# Reading a Nanobody Interface, One Substitution at a Time

Target: HTH araC/xylS-type domain-containing protein, from Pseudomonas aeruginosa: MHLTVRTLRRRLDDEGSSYRLLLDEVRQALAEELLATGAIRLEEIAERLGYGEVSNFSHAFRRWKGMTPRQYRQRRRLDAMS

Starting nanobody, numbered straight along the chain: QVQLVESGGGLVQAGGSLRLSCAASGITSSIIVMAWYRQDPGKQRALVARITSSGSTEYDDSVKGRFTISRDNAKNTVHLQMNSLKPEDTAVYYCNALSYIRFERYWGQGTQVTVSS

Backbone model:
């Protein structure tokens, strides 16, 4: 799953601010799914979600979930082992 | 393009349990999140619980430990097990689905849950 910068910009330009809120929710859900696989590097996840750098993705994820993507992945791995 | 059909609401005494179900039909392969919202009279709908296709869950603090959301991916169905019900849980409960391809939300018609003391 890849969200390109051009596709995201076109949708935001066409549909306005309510679309931005929906996009953030979709990005959050996709991040949770990709982190749960355990195999995909954070840099690749950031790219697939349309972030230019992993630091931007990490900042957004902390806002959404209250923890870093790395912490979330570790917590999901521990839950799966129990 | 996605239709949601809820069931399982009703009247129950405090301390009791109900199980809400919601079946999704139509073009469901792009649904990434299914959720339950509640609506009190004169208020906006509020998230109760959500679950992703991989099973990641979130709950409102007021229902943690009492409610459990689960998802049957084979049947495109989400459930909300509501235990230890309180009169404060009385509301209309709505099923919700979020598509990552269409960037759209879909809503069910709502099901009434009434908890008597």
């Amino acid at each position: 799953m890849h969200l390109t910068v051009r596709t995201l910009r076109r949708r935001l330009d066409d549909e306005g601010s309510s679309y931005r809120l929906l996009l953030d929710e979709v990005r959050q859900a996709l991040a949770e799914e990709l982190l749960a696989t355990g195999a995909i590097r954070l840099e690749e996840i950031a790219e697939r979600l349309g972030y230019g750098e992993v630091s931007n993705f990490s900042h957004a994820f902390r806002r959404w979930k209250g923890m870093t993507p790395r912490q979330y992945r570790q917590r999901r791995r521990l839950d799966a082992m129990s | 393009q996605v239709q949601l059909v809820e069931s399982g609401g009703g009247l129950v005494q405090a301390g009791g349990s109900l199980r809400l179900s919601c079946a999704a039909s139509g073009i469901t392969s792009s649904i990434i999140v299914m959720a339950w919202y509640r609506q009190d009279p004169g208020k906006q709908r509020a998230l109760v619980a959500r679950i992703t296709s991989s099973g990641s869950t979130e709950y409102d603090d007021s229902v943690k430990g009492r409610f459990t959301i689960s998802r049957d991916n084979a049947k495109n169905t989400v459930h909300l097990q509501m235990n230890s019900l309180k009169p404060e849980d009385t509301a209309v409960y709505y099923c919700n689905a979020l598509s990552y391809i269409r960037f759209e939300r879909y809503w069910g018609q709502g099901t009434q849950v009434t908890v008597s003391s």

Every structure and every binding outcome described here was computed, not measured in a laboratory.

## 1. E58W

Q: The starting design is the first baseline. Its E58, in CDR2, forms a salt bridge with the target's K65 and a hydrogen bond with the target's Q28, though it also sits near the like-charged E32. What happens when the substitution is E58W?

A: Binding is predicted to be strongly impaired, and the baseline stays as it is. The model finds no dependable placement for W58. A likely reason is charge: tryptophan is neutral and cannot replace the salt bridge to K65.

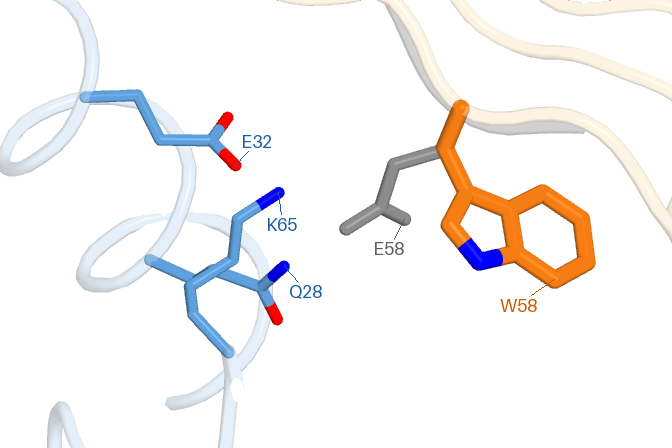
Close-up of E58W laid onto the baseline's pose, with the old side chain in gray, the new one in orange and the target's Q28, E32 and K65 in blue. In every panel, a dashed line is a polar contact in that particular model; the text counts only contacts that most of the models share.

## 2. I32P

Q: In CDR1, the baseline's I32 rests against the target's A29, L30 and E33. How does the mutant I32P compare?

A: By the model, this mutant is far less likely to bind, so I32 remains. P32 gets no trustworthy position at the interface. Proline restricts the backbone more than isoleucine does, which may disturb the loop.

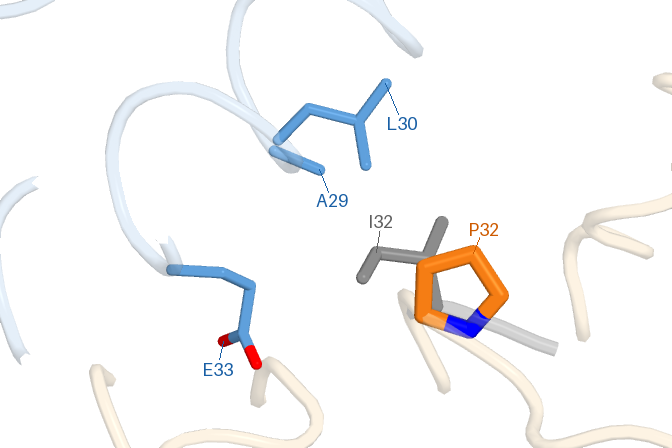
Close-up of I32P laid onto the baseline's pose, with the target's A29, L30 and E33.

## 3. S56T and F103L

Q: Two substitutions arrive together. S56, in CDR2, touches the target's E32 and hydrogen-bonds to its Y72. F103, in CDR3, is buried against the target's L3, Y19, L23 and V26. What do S56T and F103L do as a pair?

A: Computed binding is essentially unchanged, and neither substitution is kept. T56 hydrogen-bonds to E32 instead of Y72. L103 keeps Y19 and V26 but loses L3 and L23, while its backbone gains a hydrogen bond to the target's R11. Elsewhere, the binder's R50 swaps its salt bridge from E32 to E25, and S54 loses a hydrogen bond to E33. The gains and losses may roughly cancel.

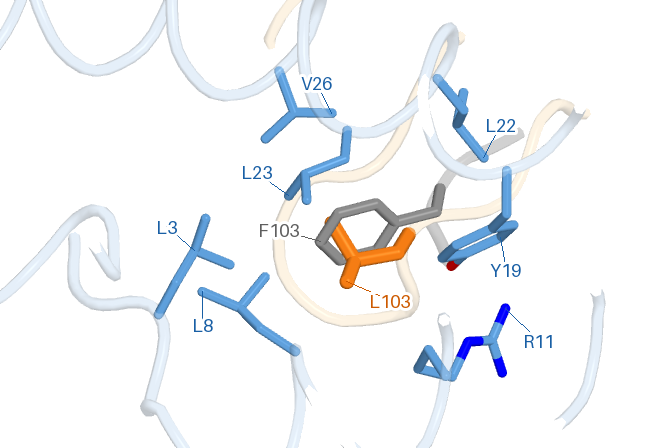
Close-up of F103L, with the target's L3, L8, R11, Y19, L22, L23 and V26.

## 4. R105T

Q: R105, in CDR3, makes a salt bridge with the target's E25. Can a small, polar, uncharged residue stand in, as in R105T?

A: The substitution is computed to be highly unfavorable, and the baseline keeps R105. T105 has no reliably modelled contacts. Threonine carries no charge, so the loss of the pairing with E25 probably matters.

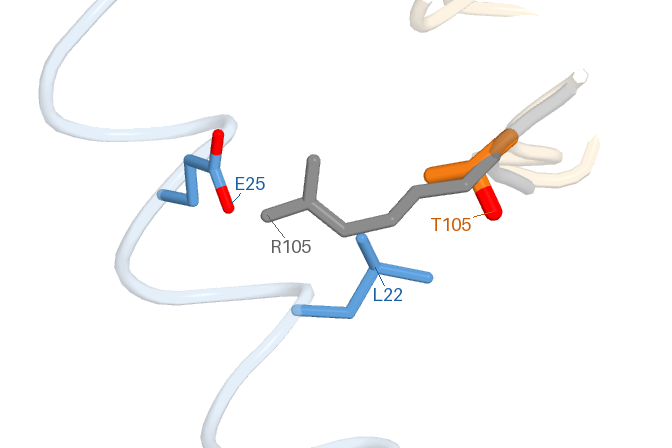
Close-up of R105T laid onto the baseline's pose, with the target's L22 and E25.

## 5. S54V and Y100L

Q: The baseline's S54, in CDR2, hydrogen-bonds to the target's E33 through both backbone and side chain. Y100, in CDR3, lies against the target's M1 and L30. What follows from S54V with Y100L?

A: Computed binding goes down, and both original residues stay. Neither new residue is placed with confidence. Valine's side chain cannot hydrogen-bond to E33, which may contribute, but the pair leaves the blame undivided.

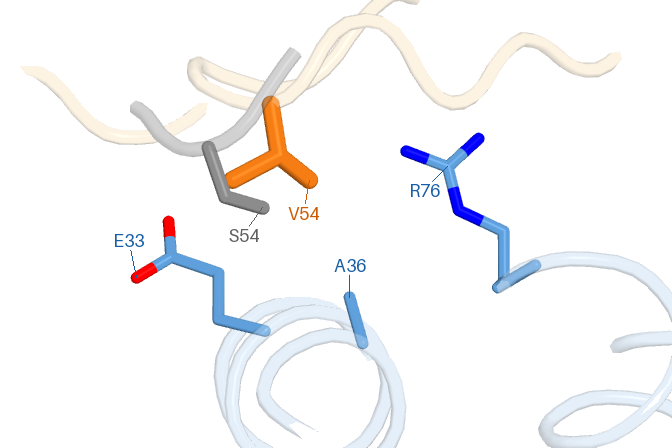
Close-up of S54V, with the target's E33, A36 and R76.

## 6. S54N and Y100F

Q: The same two positions change again, still from S54 with its hydrogen bonds to the target's E33 and Y100 against M1 and L30. Now S54N keeps a polar side chain and Y100F keeps an aromatic ring. Is that enough?

A: No: the mutant is predicted to bind far less well than the baseline, which is unchanged. Both new residues lack a dependable pose. The contacts do not explain the size of the loss, since asparagine can still hydrogen-bond and phenylalanine can still pack.

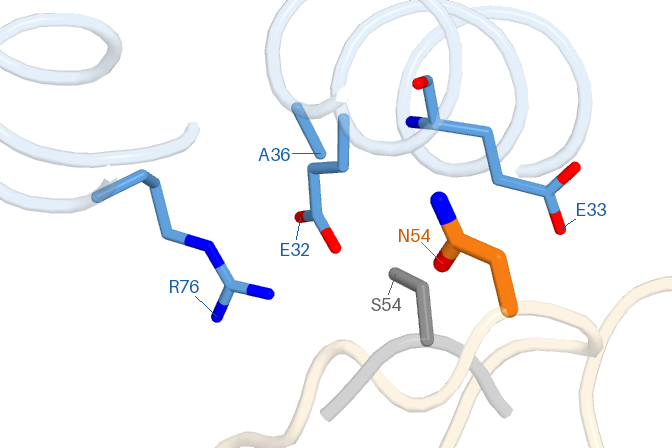
Close-up of S54N, with the target's E32, E33, A36 and R76.

## 7. R105K

Q: Back to R105 and its salt bridge with the target's E25. What if the positive charge stays but the side chain changes, as in R105K?

A: This substitution is predicted to improve binding, and K105 joins the baseline. K105 keeps the salt bridge and also rests against the target's L22. Nearby, S56 gains a hydrogen bond to E32, F103 reaches L22, and E58 is no longer listed close to E32. Retained charge likely preserves the bridge; which of the other changes brings the gain is unclear.

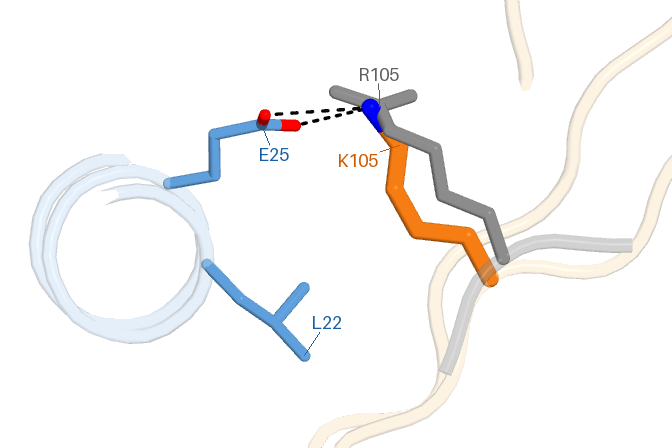
Close-up of R105K, with the target's L22 and E25.

## 8. R50E and S53G

Q: In the baseline, now carrying K105, R50 of CDR2 pairs with the target's E32 while lying near the like-charged K65. Its neighbor S53 makes only slight contact with E33. What do R50E and S53G do together?

A: Computed binding drops sharply, and neither substitution is adopted. No firm position emerges for E50 or G53. Glutamate would set a negative charge near the negative E32, a plausible source of trouble, although S53G is not ruled out.

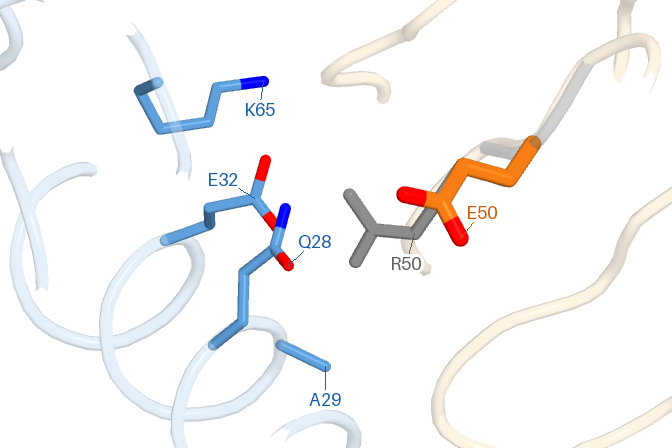
Close-up of R50E laid onto the baseline's pose, with the target's Q28, A29, E32 and K65.

## 9. S56T and L98I

Q: S56 now hydrogen-bonds to the target's E32 and Y72. L98, in CDR3, packs against the target's E25 and V26. How does the pair S56T and L98I fare?

A: The model makes this mutant much less likely to bind, and the baseline holds. It gives no settled pose for T56 or I98. S56T was part of an earlier pair with little net effect, so L98I falls under suspicion, but no mutant tests it alone. The contacts offer no clear reason.

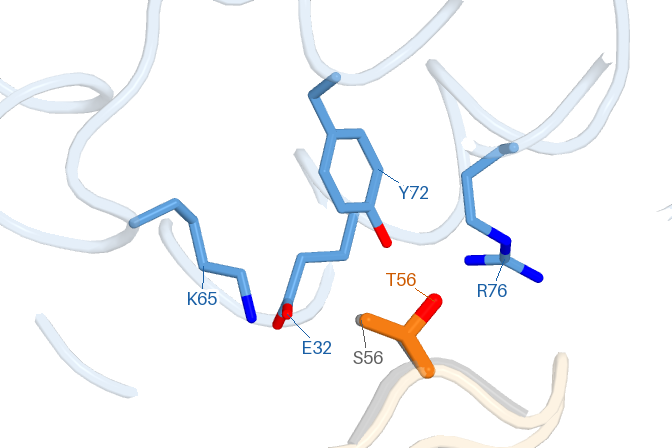
Close-up of S56T laid onto the baseline's pose, with the target's E32, K65, Y72 and R76.

## 10. S99G

Q: S99, in CDR3, has no lasting contact with the target. Does it matter if S99G removes its side chain?

A: It is computed to matter greatly: binding is strongly impaired, and S99 stays. G99 is not confidently placed either. With no contact to lose, the cause may lie within the loop, since glycine is more flexible than serine.

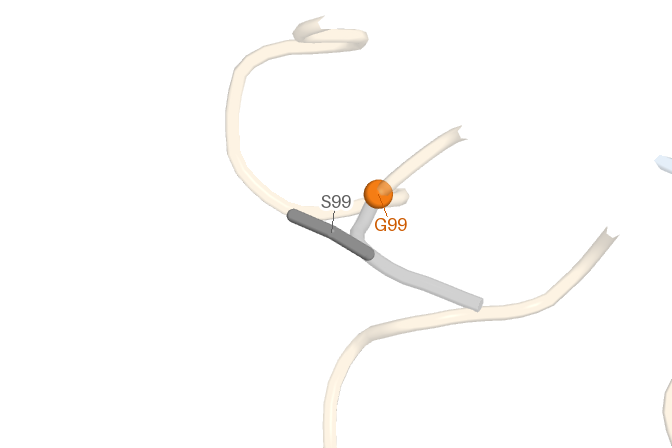
Close-up of S99G, where no target residue is close enough to be drawn.

## 11. I32R and F103Y

Q: I32 still lies on the target's A29, L30 and E33, and F103 now packs against Y19, L22, L23 and V26. What is the effect of I32R with F103Y?

A: The combination is computed to be very unfavorable, and the baseline is untouched. Neither R32 nor Y103 gets a credible position. Both substitutions add polarity to largely nonpolar surroundings, which may be costly, but their effects cannot be separated.

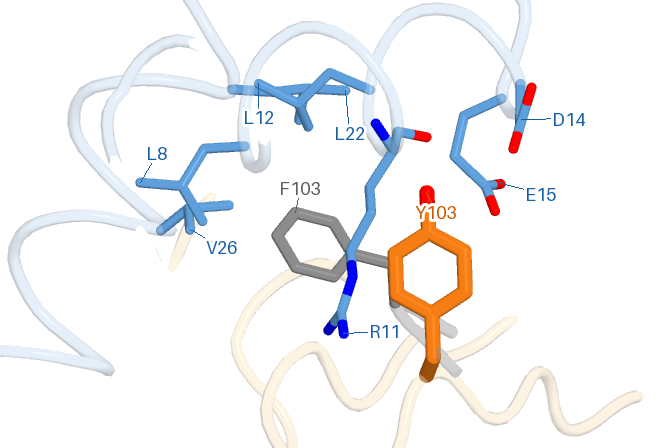
Close-up of F103Y, with the target's L8, R11, L12, D14, E15, L22 and V26.

## 12. I32L and K105R

Q: I32 touches the target's A29, L30 and E33; K105 bridges to E25 and packs on L22. What if I32L exchanges one greasy side chain for another while K105R brings arginine back?

A: The mutant is predicted to bind less well, so I32 and K105 remain. L32 keeps all three contacts. R105 keeps the salt bridge but not the packing on L22, and Y100 loses its contact with L30. S53 gains a hydrogen bond to E33 and L98 reaches L22, while E58 is again close to the like-charged E32. The lost packing may outweigh the gains, though the pair hides each substitution's share.

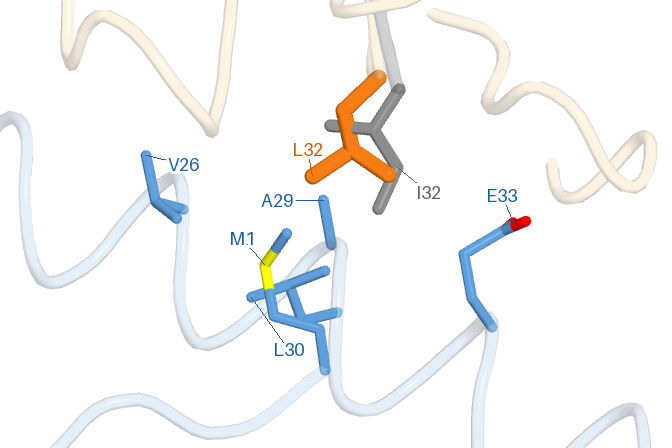
Close-up of I32L, with the target's M1, V26, A29, L30 and E33.

## 13. R50H

Q: R50 holds its salt bridge to the target's E32, with K65 nearby. Can histidine do the job, in R50H alone?

A: By the model, binding is severely impaired, and R50 stays. H50 has no reliable pose. Histidine is mostly neutral at ordinary pH, so it probably pairs less well with E32.

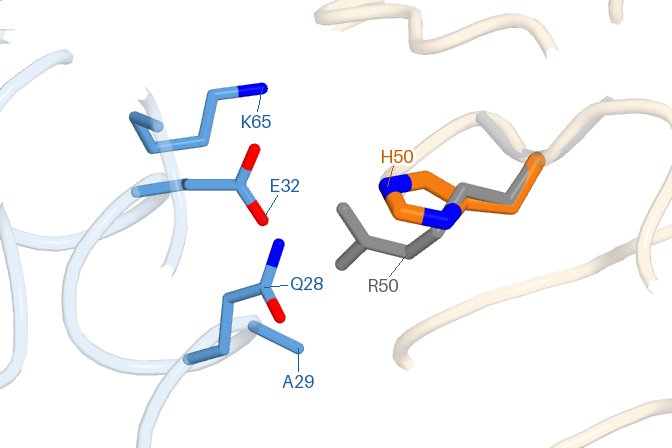
Close-up of R50H laid onto the baseline's pose, with the target's Q28, A29, E32 and K65.

## 14. G55N and F103M

Q: G55, in CDR2, only grazes the target's R76. F103 sits against Y19, L22, L23 and V26. How does the mutant with G55N and F103M compare with the baseline?

A: Computed binding goes up, and both substitutions enter the baseline. M103 touches the same four residues as F103, and N55 still only grazes R76. T52 loses its packing on E33. Methionine's nonpolar side chain suits these surroundings, but the nearly unchanged contacts do not explain the gain or say which substitution supplies it.

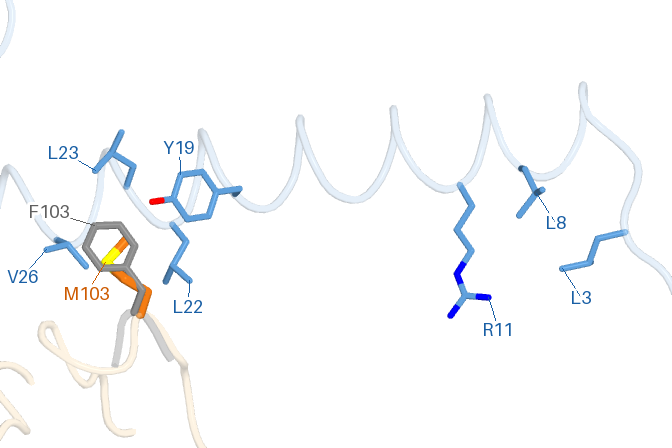
Close-up of F103M, with the target's L3, L8, R11, Y19, L22, L23 and V26.

## 15. R50N and E104R

Q: R50 still pairs with the target's E32 near K65, and E104, in CDR3, has a marginal contact with L22. What do R50N and E104R do to the new baseline?

A: The pair is predicted to impair binding badly, and neither is kept. N50 and R104 both lack a trustworthy placement. Asparagine is polar but uncharged, so the lost pairing with E32 is a likely factor; the part played by E104R is unknown.

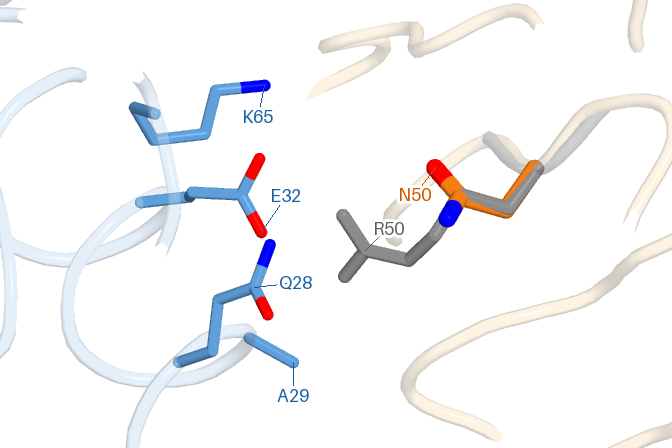
Close-up of R50N laid onto the baseline's pose, with the target's Q28, A29, E32 and K65.

## 16. I32Y and N55A

Q: I32 rests on the target's A29, L30 and E33, while N55 only brushes R76. What comes of I32Y with N55A?

A: This mutant is far less likely to bind, by the model, and the baseline is retained. Neither new residue settles into a confident pose. Tyrosine is much larger than isoleucine and may not fit, though N55A could also contribute.

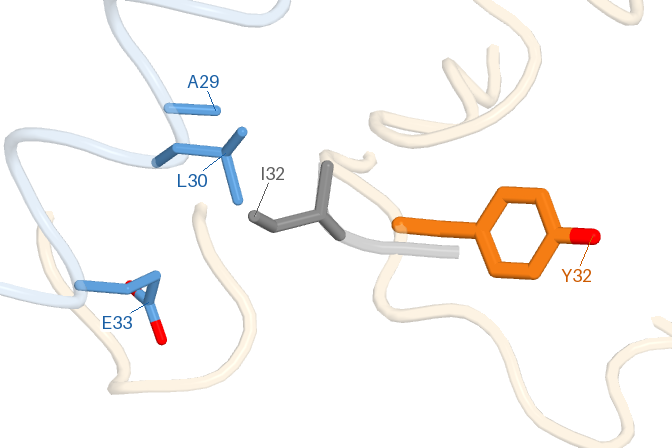
Close-up of I32Y laid onto the baseline's pose, with the target's A29, L30 and E33.

## 17. I32V and S99D

Q: I32 has the same three target neighbors, A29, L30 and E33, and S99 still has no steady contact. What if I32V trims the first and S99D gives the second a negative charge?

A: The pair is computed to be favorable, and both substitutions join the baseline. V32 now packs only on A29, D99 still makes no steady contact, and M103 gains the target's T7. Valine's smaller size fits its shorter contact list, but the contacts do not settle where the improvement comes from.

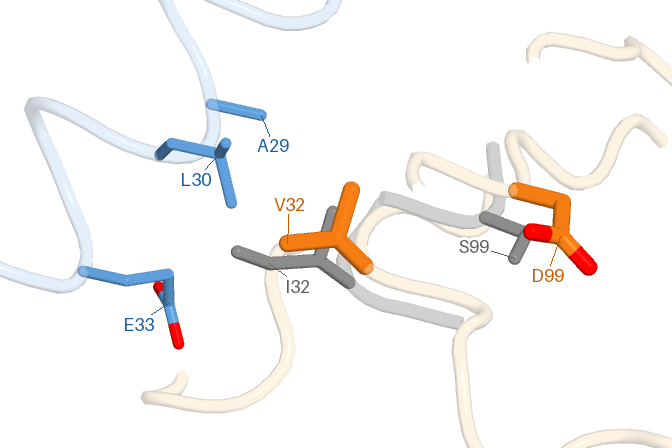
Close-up of I32V and S99D, with the target's A29, L30 and E33.

## 18. M103I and K105R

Q: M103 now packs against the target's T7, Y19, L22, L23 and V26, and K105 joins a salt bridge to E25 with packing on L22. What does M103I do alongside K105R?

A: Binding is predicted to be impaired, and M103 and K105 stay. I103 loses T7 but keeps the other four contacts; R105 keeps both of its own. L98 gains L22, while E58 loses its hydrogen bond to Q28 and Y100 its packing on V26. These losses may matter, but the two substitutions are not separated.

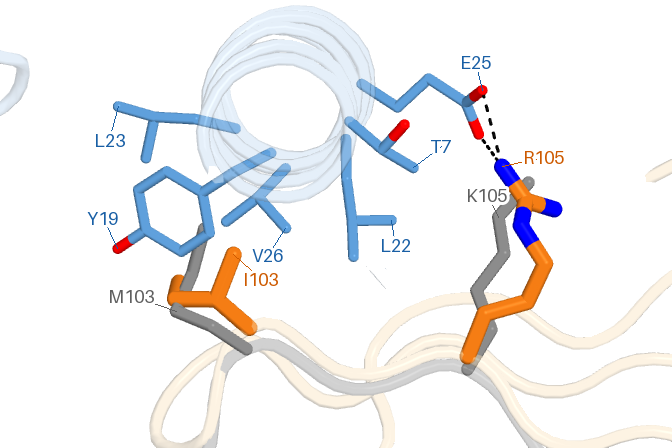
Close-up of M103I and K105R, with the target's T7, Y19, L22, L23, E25 and V26.

## 19. Y100M and M103Y

Q: Y100 packs on the target's V26 and L30, beside M103 with its five neighbors, T7, Y19, L22, L23 and V26. How does Y100M with M103Y turn out?

A: Computed binding falls steeply, and the baseline is kept. M100 holds V26 and L30 and adds A29, but Y103 touches only L23 and V26. Tyrosine's added polarity and bulk may suit this nonpolar site poorly, although Y100M shares the uncertainty.

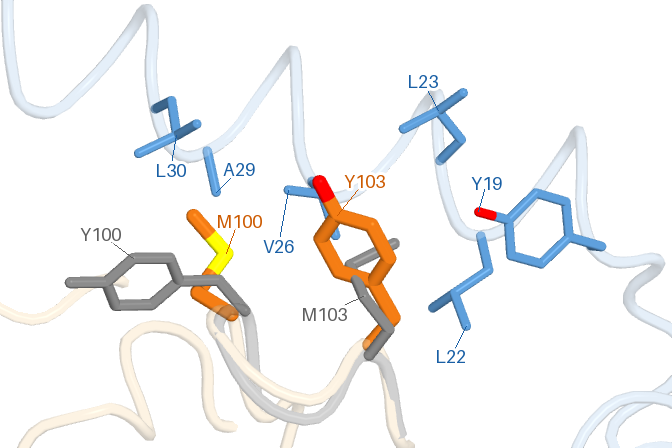
Close-up of M103Y and Y100M, with the old binder laid onto the new pose and the target's Y19, L22, L23, V26, A29 and L30.

## The best design

The best design overall is the baseline set by mutant 17. It carries I32V, G55N, S99D, F103M and R105K, and its predicted binding is far better than the start's.

Final nanobody: QVQLVESGGGLVQAGGSLRLSCAASGITSSIVVMAWYRQDPGKQRALVARITSSNSTEYDDSVKGRFTISRDNAKNTVHLQMNSLKPEDTAVYYCNALDYIRMEKYWGQGTQVTVSS

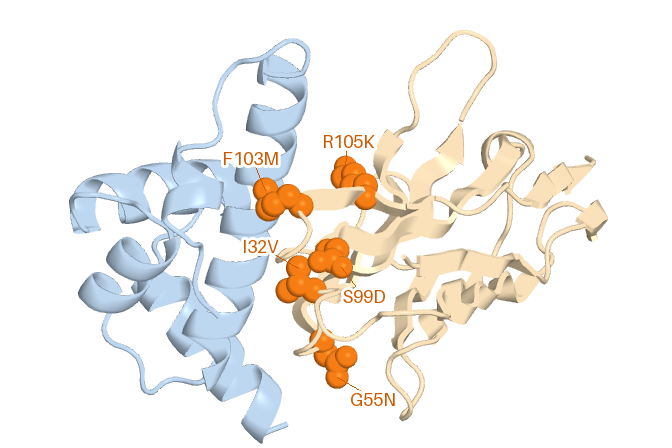
The whole final complex, with the target in pale blue, the binder in pale orange and the side chains that differ from the start as orange spheres.

## What this target wants from a binder

The predictions favor a binder that matches charges at the edges of a nonpolar patch. Position 50 needs a positive side chain facing the target's E32: R50H fails alone, and the pairs containing R50E and R50N fail too. Position 105 also needs positive charge, for E25. Lysine is predicted to beat arginine there, while neutral threonine does badly. At position 58, glutamate suits K65 and Q28, and tryptophan does not.

Position 103 meets the nonpolar patch around Y19, L22, L23 and V26. Methionine is favored, though it arrived with G55N; both pairs containing tyrosine there do badly. Position 32 favors a compact aliphatic residue, with valine in the best design. Proline fails alone, and arginine and tyrosine fail in pairs.

Some positions call for caution. Keeping S54, L98 and Y100 is the safer choice, although their replacements were only tried in pairs. S56T looks tolerable in one pair but not in another. At position 99, glycine is best avoided even without a target contact, while aspartate is acceptable alongside I32V. The broad lesson is to keep the charge pairs, fill the nonpolar patch with flexible or compact nonpolar side chains, and avoid adding polarity or bulk there.